Tuning a minibinder against HNS binding protein

A phenylalanine on one of the helices of HNS binding protein was the landmark of this site, lying beside a methionine and a leucine in a greasy patch with polar edges. The target and its 79-residue minibinder were never tested at the bench here: all structures were modelled, and every outcome came from comparing computed interfaces.

Target sequence: MAKTLKLNVSFPMSVVVNTETCKGLEVARAAAREAIKQGTTNGNKRDFMLNVFASDKTTEEVLEIIIRSGVRQLVREELTREMTNDETRATVGDIKVSFEDSSVLARSCDCNACFECKIARGGSDE

Starting binder: QNSDSYLEESEDGKRIILHLRDGSKISIDKEKIKSIAELFLETSDQMKKLDGMSDYKKFLIYARYGREIAELFEEYQSQ

A model of the two together, with the target as the first chain:
């Protein structure tokens, strides 16, 4: 009879974004806002990065949203790939990321239209 | 120090002024920012077609573009 093991995994992580990268981010955010202002979002109106960059959030808030989404994507993909074979099948559920020193609300997005919200709904890869 | 980055429009309406957290300013001609916005969108479309392109990697690419652009504009503004 097959055995099913259900577990939860957590670990601490630190990500440092240097000053020059933060400056580049703010320039890219200006470009994103201009793109939306001009209505040149052909096929991109639901683009996660475009909407996060163009938002009125702080640099720190934007970084937290992006890093959370990136970590969720990378961990889900790598664990599923490594642990799914002829002997075992891994299903990765909802990956939760929290920031220790953030004054930002836990929610990064409250819509059903953005890429992050689509990922948060289930374990299926899109 | 306590304030985040923000945008304002120049008095003559021809430039966008980006105020950074460290108090520095980057002034960008509106026509140039429009071209950058179009490139941003084209880059976004191309990255959606690539397998394995996480939001972290996309962020790195956009931030590198932004840094290179900022350095070019800073050079143009000096005498």
């Amino acid at each position: 009879m097959a055995k099913t093991l259900k577990l939860n995994v957590s670990f601490p992580m630190s990500v440092v974004v240097n000053t020059e990268t933060c400056k580049g981010l703010e320039v890219a955010r200006a470009a994103a806002r201009e793109a939306i202002k001009q209505g040149t979002t052909n096929g991109n109106k639901r683009d996660f990065m475009l909407n996060v960059f163009a938002s009125d959030k702080t640099t720190e808030e934007v970084l937290e949203i992006i890093i959370r989404s990136g970590v969720r994507q990378l961990v889900r993909e790598e664990l599923t790939r490594e642990m799914t074979n002829d002997e075992t099948r891994a299903t990765v559920g909802d990956i939760k990321v929290s920031f220790e020193d953030s004054s930002v609300l836990a929610r990064s997005c409250d819509c059903n239209a953005c890429f992050e919200c689509k990922i948060a709904r289930g374990g299926s890869d899109e | 120090q306590n304030s985040d980055s923000y945008l304002e429009e120049s008095e003559d309406g021809k430039r966008i002024i980006l105020h950074l957290r460290d108090g520095s300013k980057i002034s960008i001609d509106k026509e140039k920012i429009k071209s950058i916005a179009e490139l941003f969108l084209e880059t976004s479309d191309q990255m959606k077609k690539l397998d394995g392109m996480s939001d972290y990697k996309k962020f790195l690419i956009y931030a590198r573009y932004g840094r290179e652009i900022a350095e070019l504009f800073e050079e143009y503004q000096s005498q």

That landmark was the target's Phe53, contacted by Phe40 from the binder's first helix and Tyr62 from its second. The binder's strands lay against the target helix carrying Lys23, Glu26 and Val27. All swaps below were in the binder, each made on the best design so far.

The first trial, Asp55Asn + Tyr56Phe, weakened predicted binding. At the start of the second helix, Asp55 had hydrogen bonded to the target's Ser69 and Gln73, while Tyr56 rested on target Ile67. The variant could not be placed with confidence, so neither swap could be singled out.

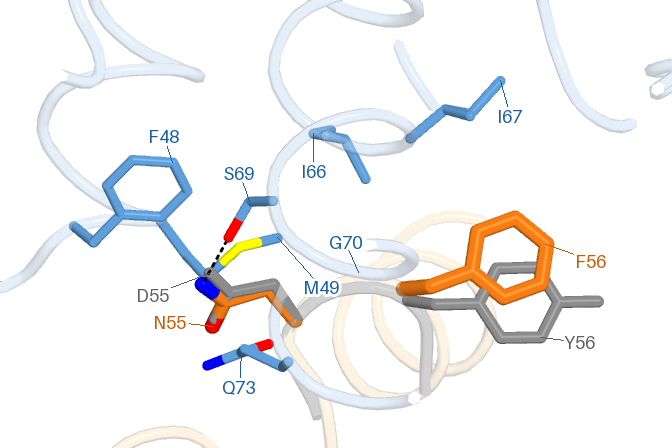
Asp55Asn + Tyr56Phe near target Ile67, Ser69 and Gln73, with old side chains in gray, new ones in orange and target residues in blue. Only one of the repeated predictions is pictured each time, with dashes for its possible hydrogen bonds; some don't hold up in repeat predictions, and the text doesn't count them.

Tyr56Phe alone also gave weaker predicted binding. The ring still met target Ile67, though elsewhere binder Ile69 lost touch with target Val27. Removing a hydroxyl might seem harmless beside an isoleucine, and the local contacts did not explain the cost.

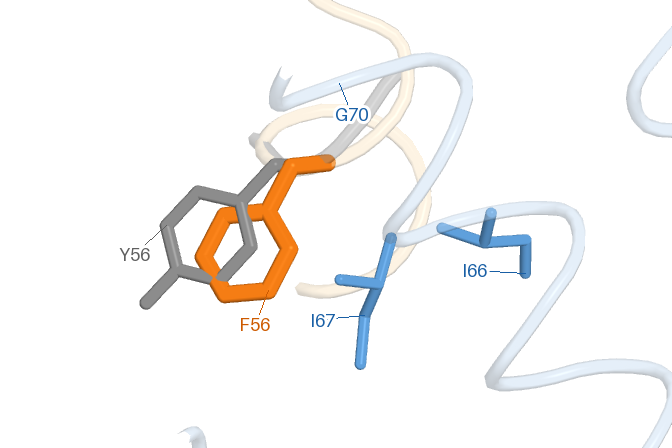
Tyr56Phe beside target Ile66, Ile67 and Gly70.

With Leu20Asn + Phe40Val, predicted binding was much weaker. Leu20, on the second strand, had lain against the target's Lys23 and Glu26, and Phe40 had reached target Ala28, Ala32, Leu50 and Phe53. No reliable pose emerged. Valine was probably too short to fill the ring's space, but the polar asparagine may have contributed too.

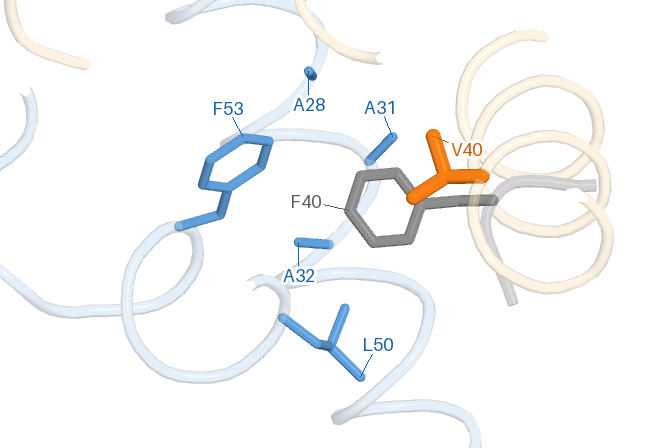
Phe40Val among target Ala28, Ala32, Leu50 and Phe53.

Lys48Arg left predicted binding about the same. Like the lysine, this first-helix arginine hydrogen bonded to target Asn44 and formed a salt bridge with target Asp47. Either positive side chain apparently served, and the lysine stayed.

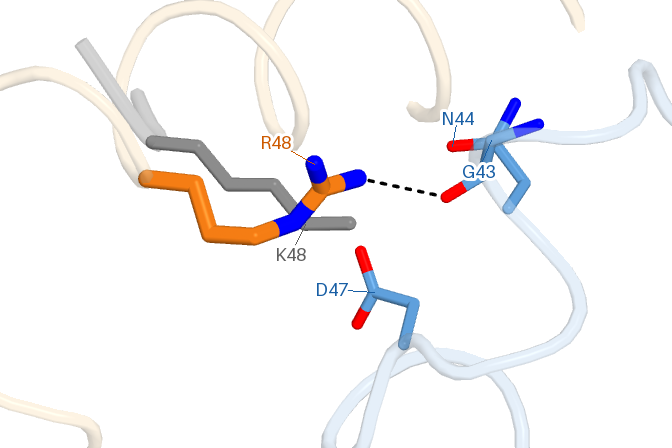
Lys48Arg near target Asn44 and Asp47.

Ala63Thr + Arg67Leu lowered predicted binding. On the second helix, Ala63 had just grazed the target's Thr21, Gly24 and Leu25, while Arg67 lay against target Glu20. The new pose was too uncertain to read. Crowding by threonine and the loss of a positive charge beside the glutamate were both possible causes.

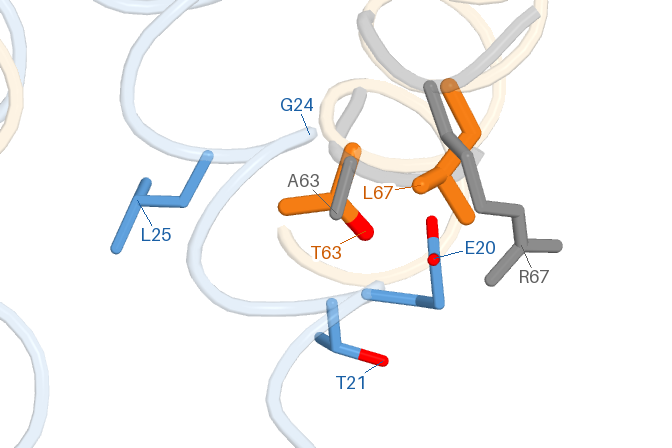
Ala63Thr + Arg67Leu by target Glu20, Thr21, Gly24 and Leu25.

Ser44Leu + Ala63Thr came out weaker in predicted binding as well. On the first helix, Leu44 replaced the serine's hydrogen bond to target Asp47 with packing against that residue and target Asn44. Thr63 pressed on target Thr21, Gly24 and Leu25. Closer contact is not always a better fit, and a branched side chain may have been too much where alanine had sat.

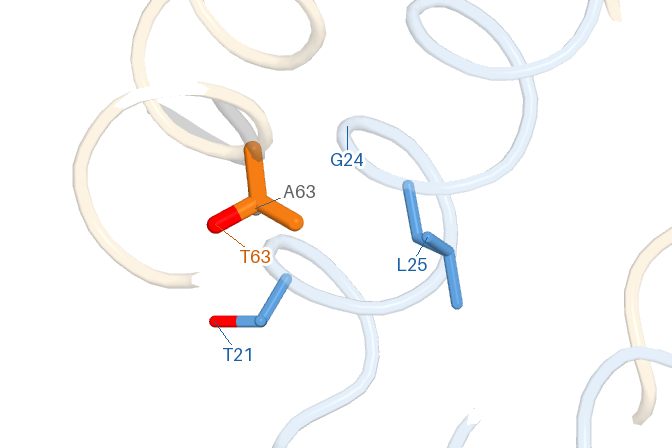
Ala63Thr facing target Thr21, Gly24 and Leu25.

Ser44Leu + Tyr62Leu strengthened predicted binding, and both swaps were carried forward. This time Leu44 gave up the hydrogen bond for contact with target Leu50, while Leu62 kept the tyrosine's partners, target Met49 and Phe53. Leucines plausibly suited this oily patch, though neither was tried alone. The contrast with the previous trial cast further suspicion on Thr63.

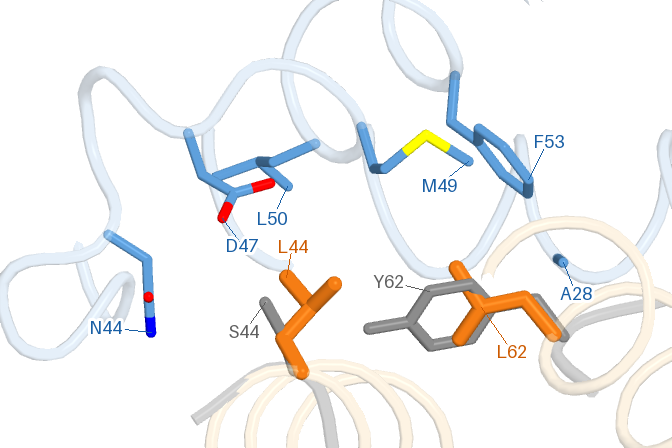
Ser44Leu + Tyr62Leu around target Asp47, Met49, Leu50 and Phe53.

On this new background, Tyr56Phe made predicted binding far weaker. The tyrosine had contacted target Ile67 and Leu74, whereas phenylalanine settled against Ile66, Ile67 and Gly70. Further off, binder Arg67 lost a hydrogen bond to target Thr21, and binder Ala70 left target Lys23. The hydroxyl had no evident bonding partner on the target, but perhaps it influenced how the ring and its helix sat.

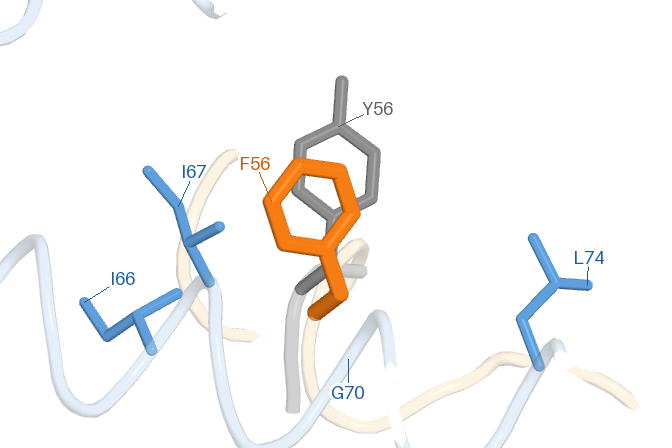
Tyr56Phe among target Ile66, Ile67, Gly70 and Leu74.

After Ile36Pro + Asp55Asn, predicted binding fell. Position 36 only brushed target Ala31 with either residue. Asn55 kept the backbone hydrogen bond to target Gln73 but lost the side-chain bonds to it and Ser69. The binder shifted, with its Leu18 leaving target Val27 and its Ile33 leaving target Glu34. Proline lacks the backbone NH a helix needs, so it may have distorted the first helix.

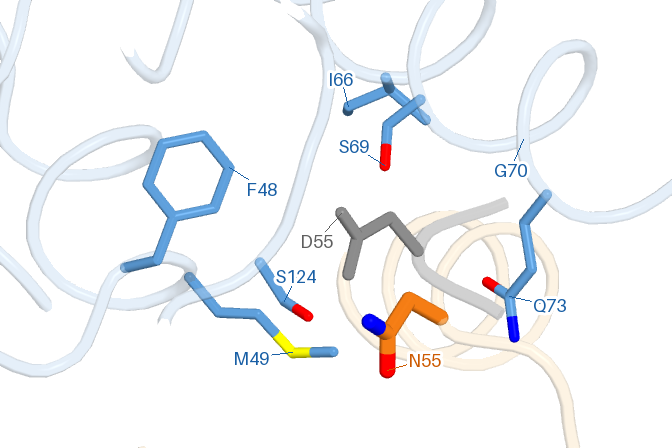
Asp55Asn near target Phe48, Met49, Ser69 and Gln73.

Asp55Asn + Tyr56Phe, repeated on the best design so far, gave weaker predicted binding. Asn55 held on to target Ser69 and the backbone bond with Gln73, losing the side-chain bond to the latter. Phe56 left target Ile67 and Leu74 and only skimmed Ile66 and Gly70. The contacts did not show why the pair cost less than Tyr56Phe alone.

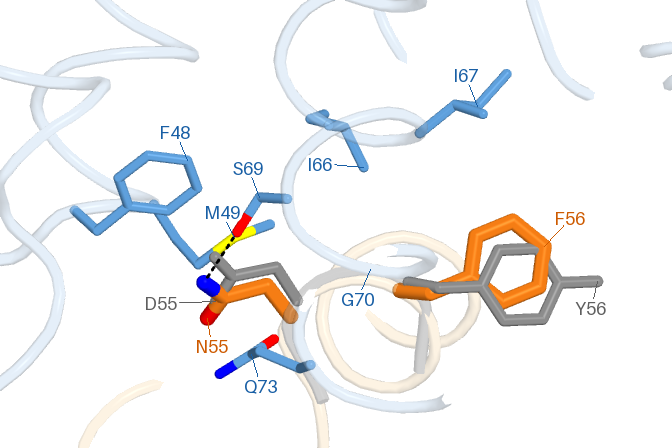
Asp55Asn + Tyr56Phe beside target Ile66, Ile67, Ser69, Gly70 and Gln73.

Arg21Trp produced stronger predicted binding and joined the best design so far. In the loop after the second strand, the arginine had formed a salt bridge with target Glu60. Tryptophan instead lay against target Cys22, Lys23 and Glu26, while binder Ala70 lost contact with Lys23. Lysine and glutamate have carbon stems that a broad ring can cover, and that was probably worth more than a salt bridge competing with water.

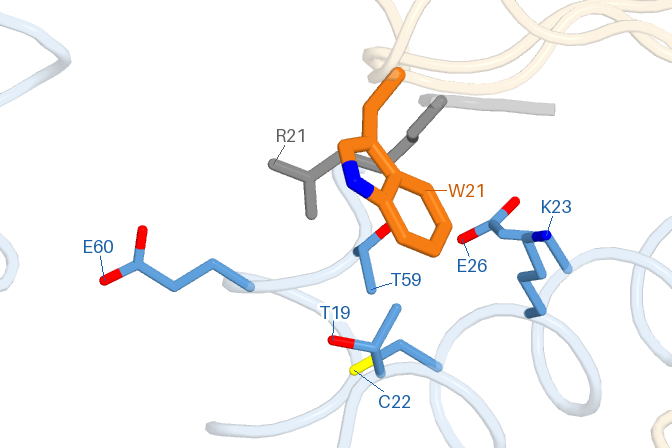
Arg21Trp with target Cys22, Lys23, Glu26 and Glu60.

Asp55Asn by itself made no appreciable difference to predicted binding and was not kept. The asparagine still touched target Phe48 and Met49, bonded to Ser69 and retained the backbone bond with Gln73. The side-chain bond to Gln73 disappeared, while binder Ser54 moved against that residue. The negative charge thus seemed dispensable, which pointed to Phe56 and Pro36 as the likelier problems in the earlier pairs.

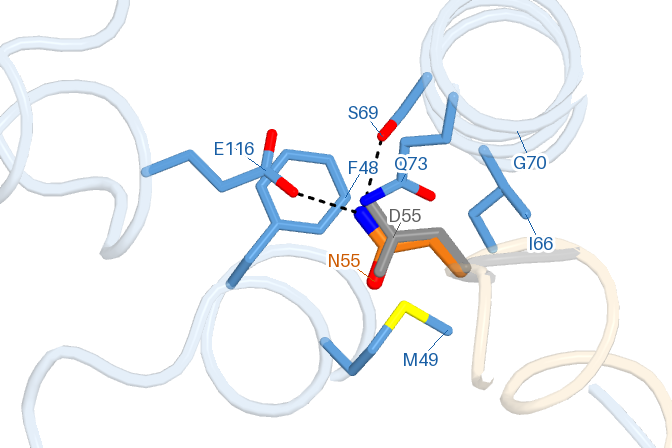
Asp55Asn next to target Phe48, Met49, Ser69 and Gln73.

Ile36Leu + Ile69Val gave stronger predicted binding, and the pair was adopted. Where isoleucine had hardly reached target Ala31, Leu36 sat against both Ala31 and Val27. The smaller Val69, on the second helix, still touched target Val27, and binder Ile28 now met it too. Binder Ala37 also gained contact with target Ala31 as Phe40 lost it. The swaps may have let the binder close more snugly around the valine, but their shares could not be separated.

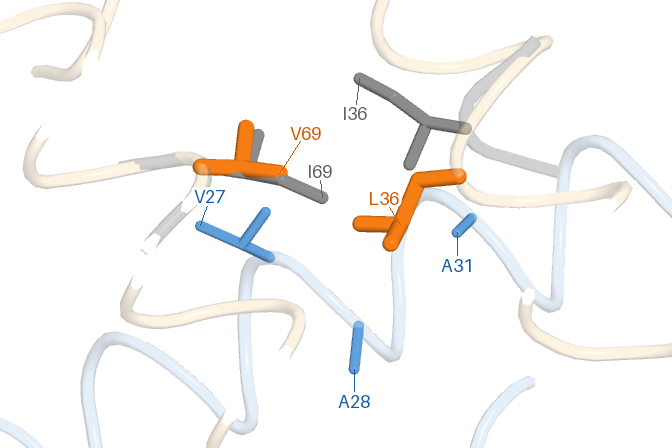
Ile36Leu + Ile69Val around target Val27, Ala28 and Ala31.

Asp55Glu reduced predicted binding. Glutamate kept contact with target Phe48, Met49 and Ser69 and the backbone bond to Gln73, but made neither side-chain hydrogen bond. Binder Asp4 also left target Thr58. Since neutral asparagine had been tolerated, length seemed to matter more than charge, with the extra carbon probably carrying the acid past its partners.

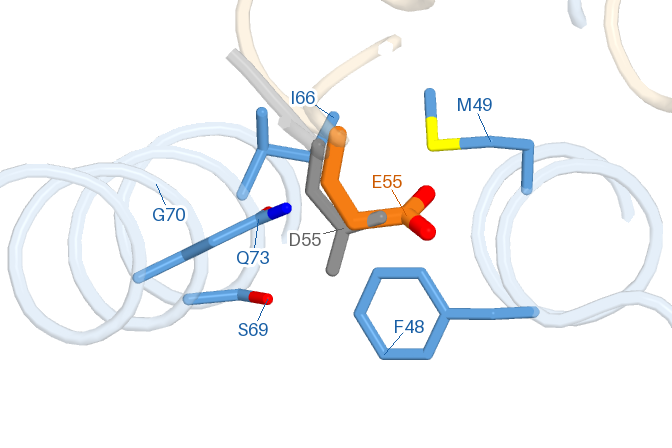
Asp55Glu by target Phe48, Met49, Ser69 and Gln73.

Lys48Asn left predicted binding essentially level, so lysine remained. By now the lysine was hydrogen bonding to target Asn44 without its earlier salt bridge. Asparagine bonded to target Asp47 instead, and binder Asp45 lost its bond to Asn44. This edge appeared to accept various polar side chains.

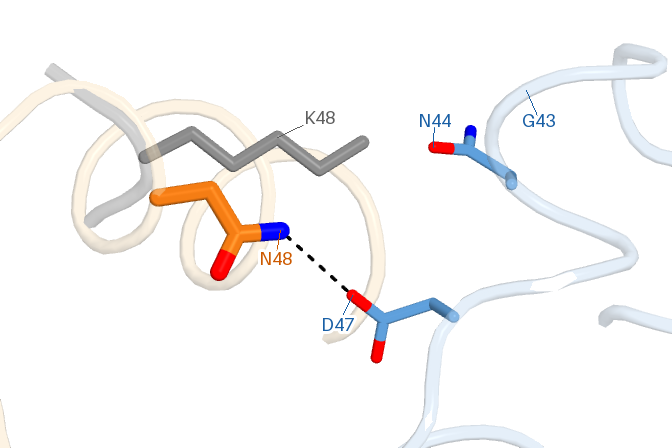
Lys48Asn near target Gly43, Asn44 and Asp47.

With Leu18Arg + Ile26Tyr, predicted binding dropped sharply. Leu18, on the second strand, had covered target Glu26 and Val27. Arginine formed a salt bridge with Glu26, but abandoned the valine and came close to the target's positive Arg29 and Arg33. On the third strand, Tyr26 made no lasting contact where isoleucine had grazed target Lys23 and Val27. Binder Ile28 also left Val27, so lost nonpolar packing and repulsion likely outweighed the new ion pair.

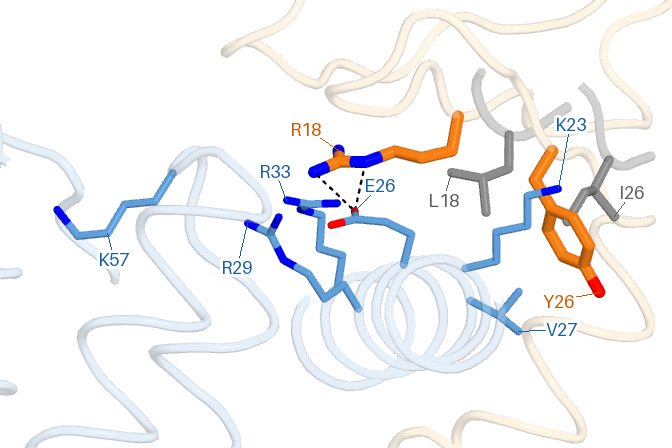
Leu18Arg + Ile26Tyr near target Lys23, Glu26, Val27, Arg29 and Arg33.

Ile28Val + Leu44Pro led to much weaker predicted binding. Ile28, on the third strand, had touched target Val27, and Leu44 had by then settled against target Asn44 and Asp47. Neither replacement held a steady contact. Binder Phe40 also left target Ala28, and Leu41 left target Leu50, as might happen if proline bent the first helix. The shorter valine could have added to the loss.

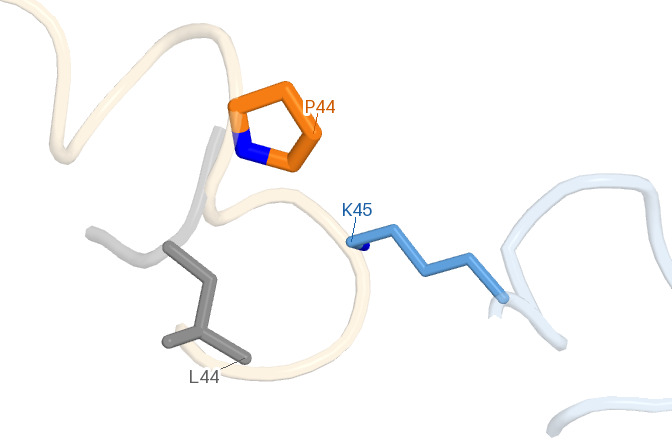
Leu44Pro near target Lys45, with the old binder laid onto the new pose.

Ala37Ile + Leu44Thr weakened predicted binding greatly. Ile37 faced the same target residues as the alanine, Ala31, Glu34 and Ala35, while Thr44 lost target Asp47 and scarcely reached Asn44. The binder's Ile33, Lys34 and Leu41 came away from target Ala30, Glu34 and Ala35, respectively, despite a new salt bridge between binder Asp22 and target Lys23. The bulkier isoleucine may have wedged the helices apart, though the threonine was not tested separately.

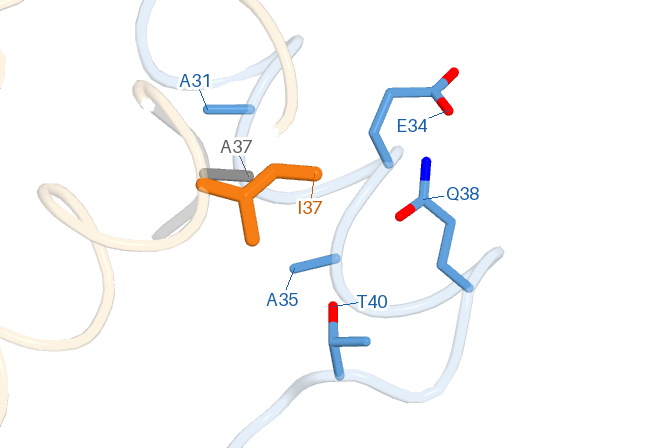
Ala37Ile facing target Ala31, Glu34 and Ala35.

Lys34Asn + Tyr56His resulted in weaker predicted binding. On the first helix, Asn34 traded the lysine's contact with target Glu34 for a hydrogen bond to target Gln38. His56 lost target Ile67 and only brushed Gly70 and Leu74. A smaller, more polar ring presumably covered that nonpolar surface poorly, but either swap could have been responsible.

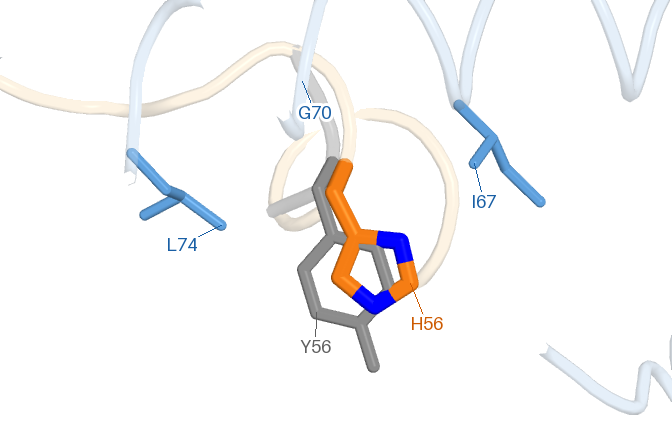
Tyr56His beside target Ile67, Gly70 and Leu74.

The overall best design carried Arg21Trp + Ile36Leu + Ser44Leu + Tyr62Leu + Ile69Val. Its interface was modelled with confidence, and its predicted binding was far stronger than that of the starting binder.

Final binder: QNSDSYLEESEDGKRIILHLWDGSKISIDKEKIKSLAELFLETLDQMKKLDGMSDYKKFLILARYGREVAELFEEYQSQ

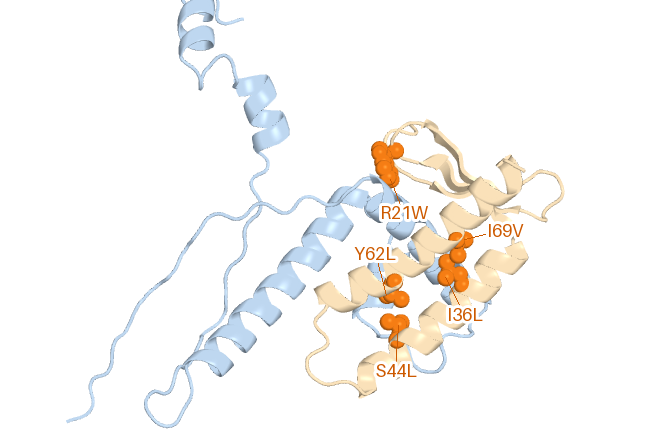
The whole final complex, with the target in pale blue, the binder in pale orange and side chains that differ from the start as orange spheres.

Taken together, the predictions favored close nonpolar packing over added salt bridges. Around the target's Leu50 and Phe53, that meant binder Phe40, Leu41 and Leu62, with Leu44 at the edge. Around target Val27, it meant Leu18, Ile28, Leu36 and Val69, with a broad tryptophan at binder position 21 covering target Cys22, Lys23 and Glu26. Binder Phe59 lay on target Leu25, Leu63 and Ile66 but was never varied. Many of these preferences came from paired swaps and were correspondingly less certain.

Single swaps gave clearer guidance at the start of the second helix. There the predictions favored a short hydrogen-bonding side chain at binder position 55, aspartate or asparagine, facing target Ser69 and Gln73, followed by tyrosine at 56 against target Ile67 and Leu74. Binder position 48 accepted each polar residue tried. The clearest things to avoid were glutamate at binder position 55 and phenylalanine at 56. Paired trials also argued against proline in the first helix, anything bulkier than alanine at 37 or 63, a small residue at 40, and a positive charge at 18 beside the target's arginines.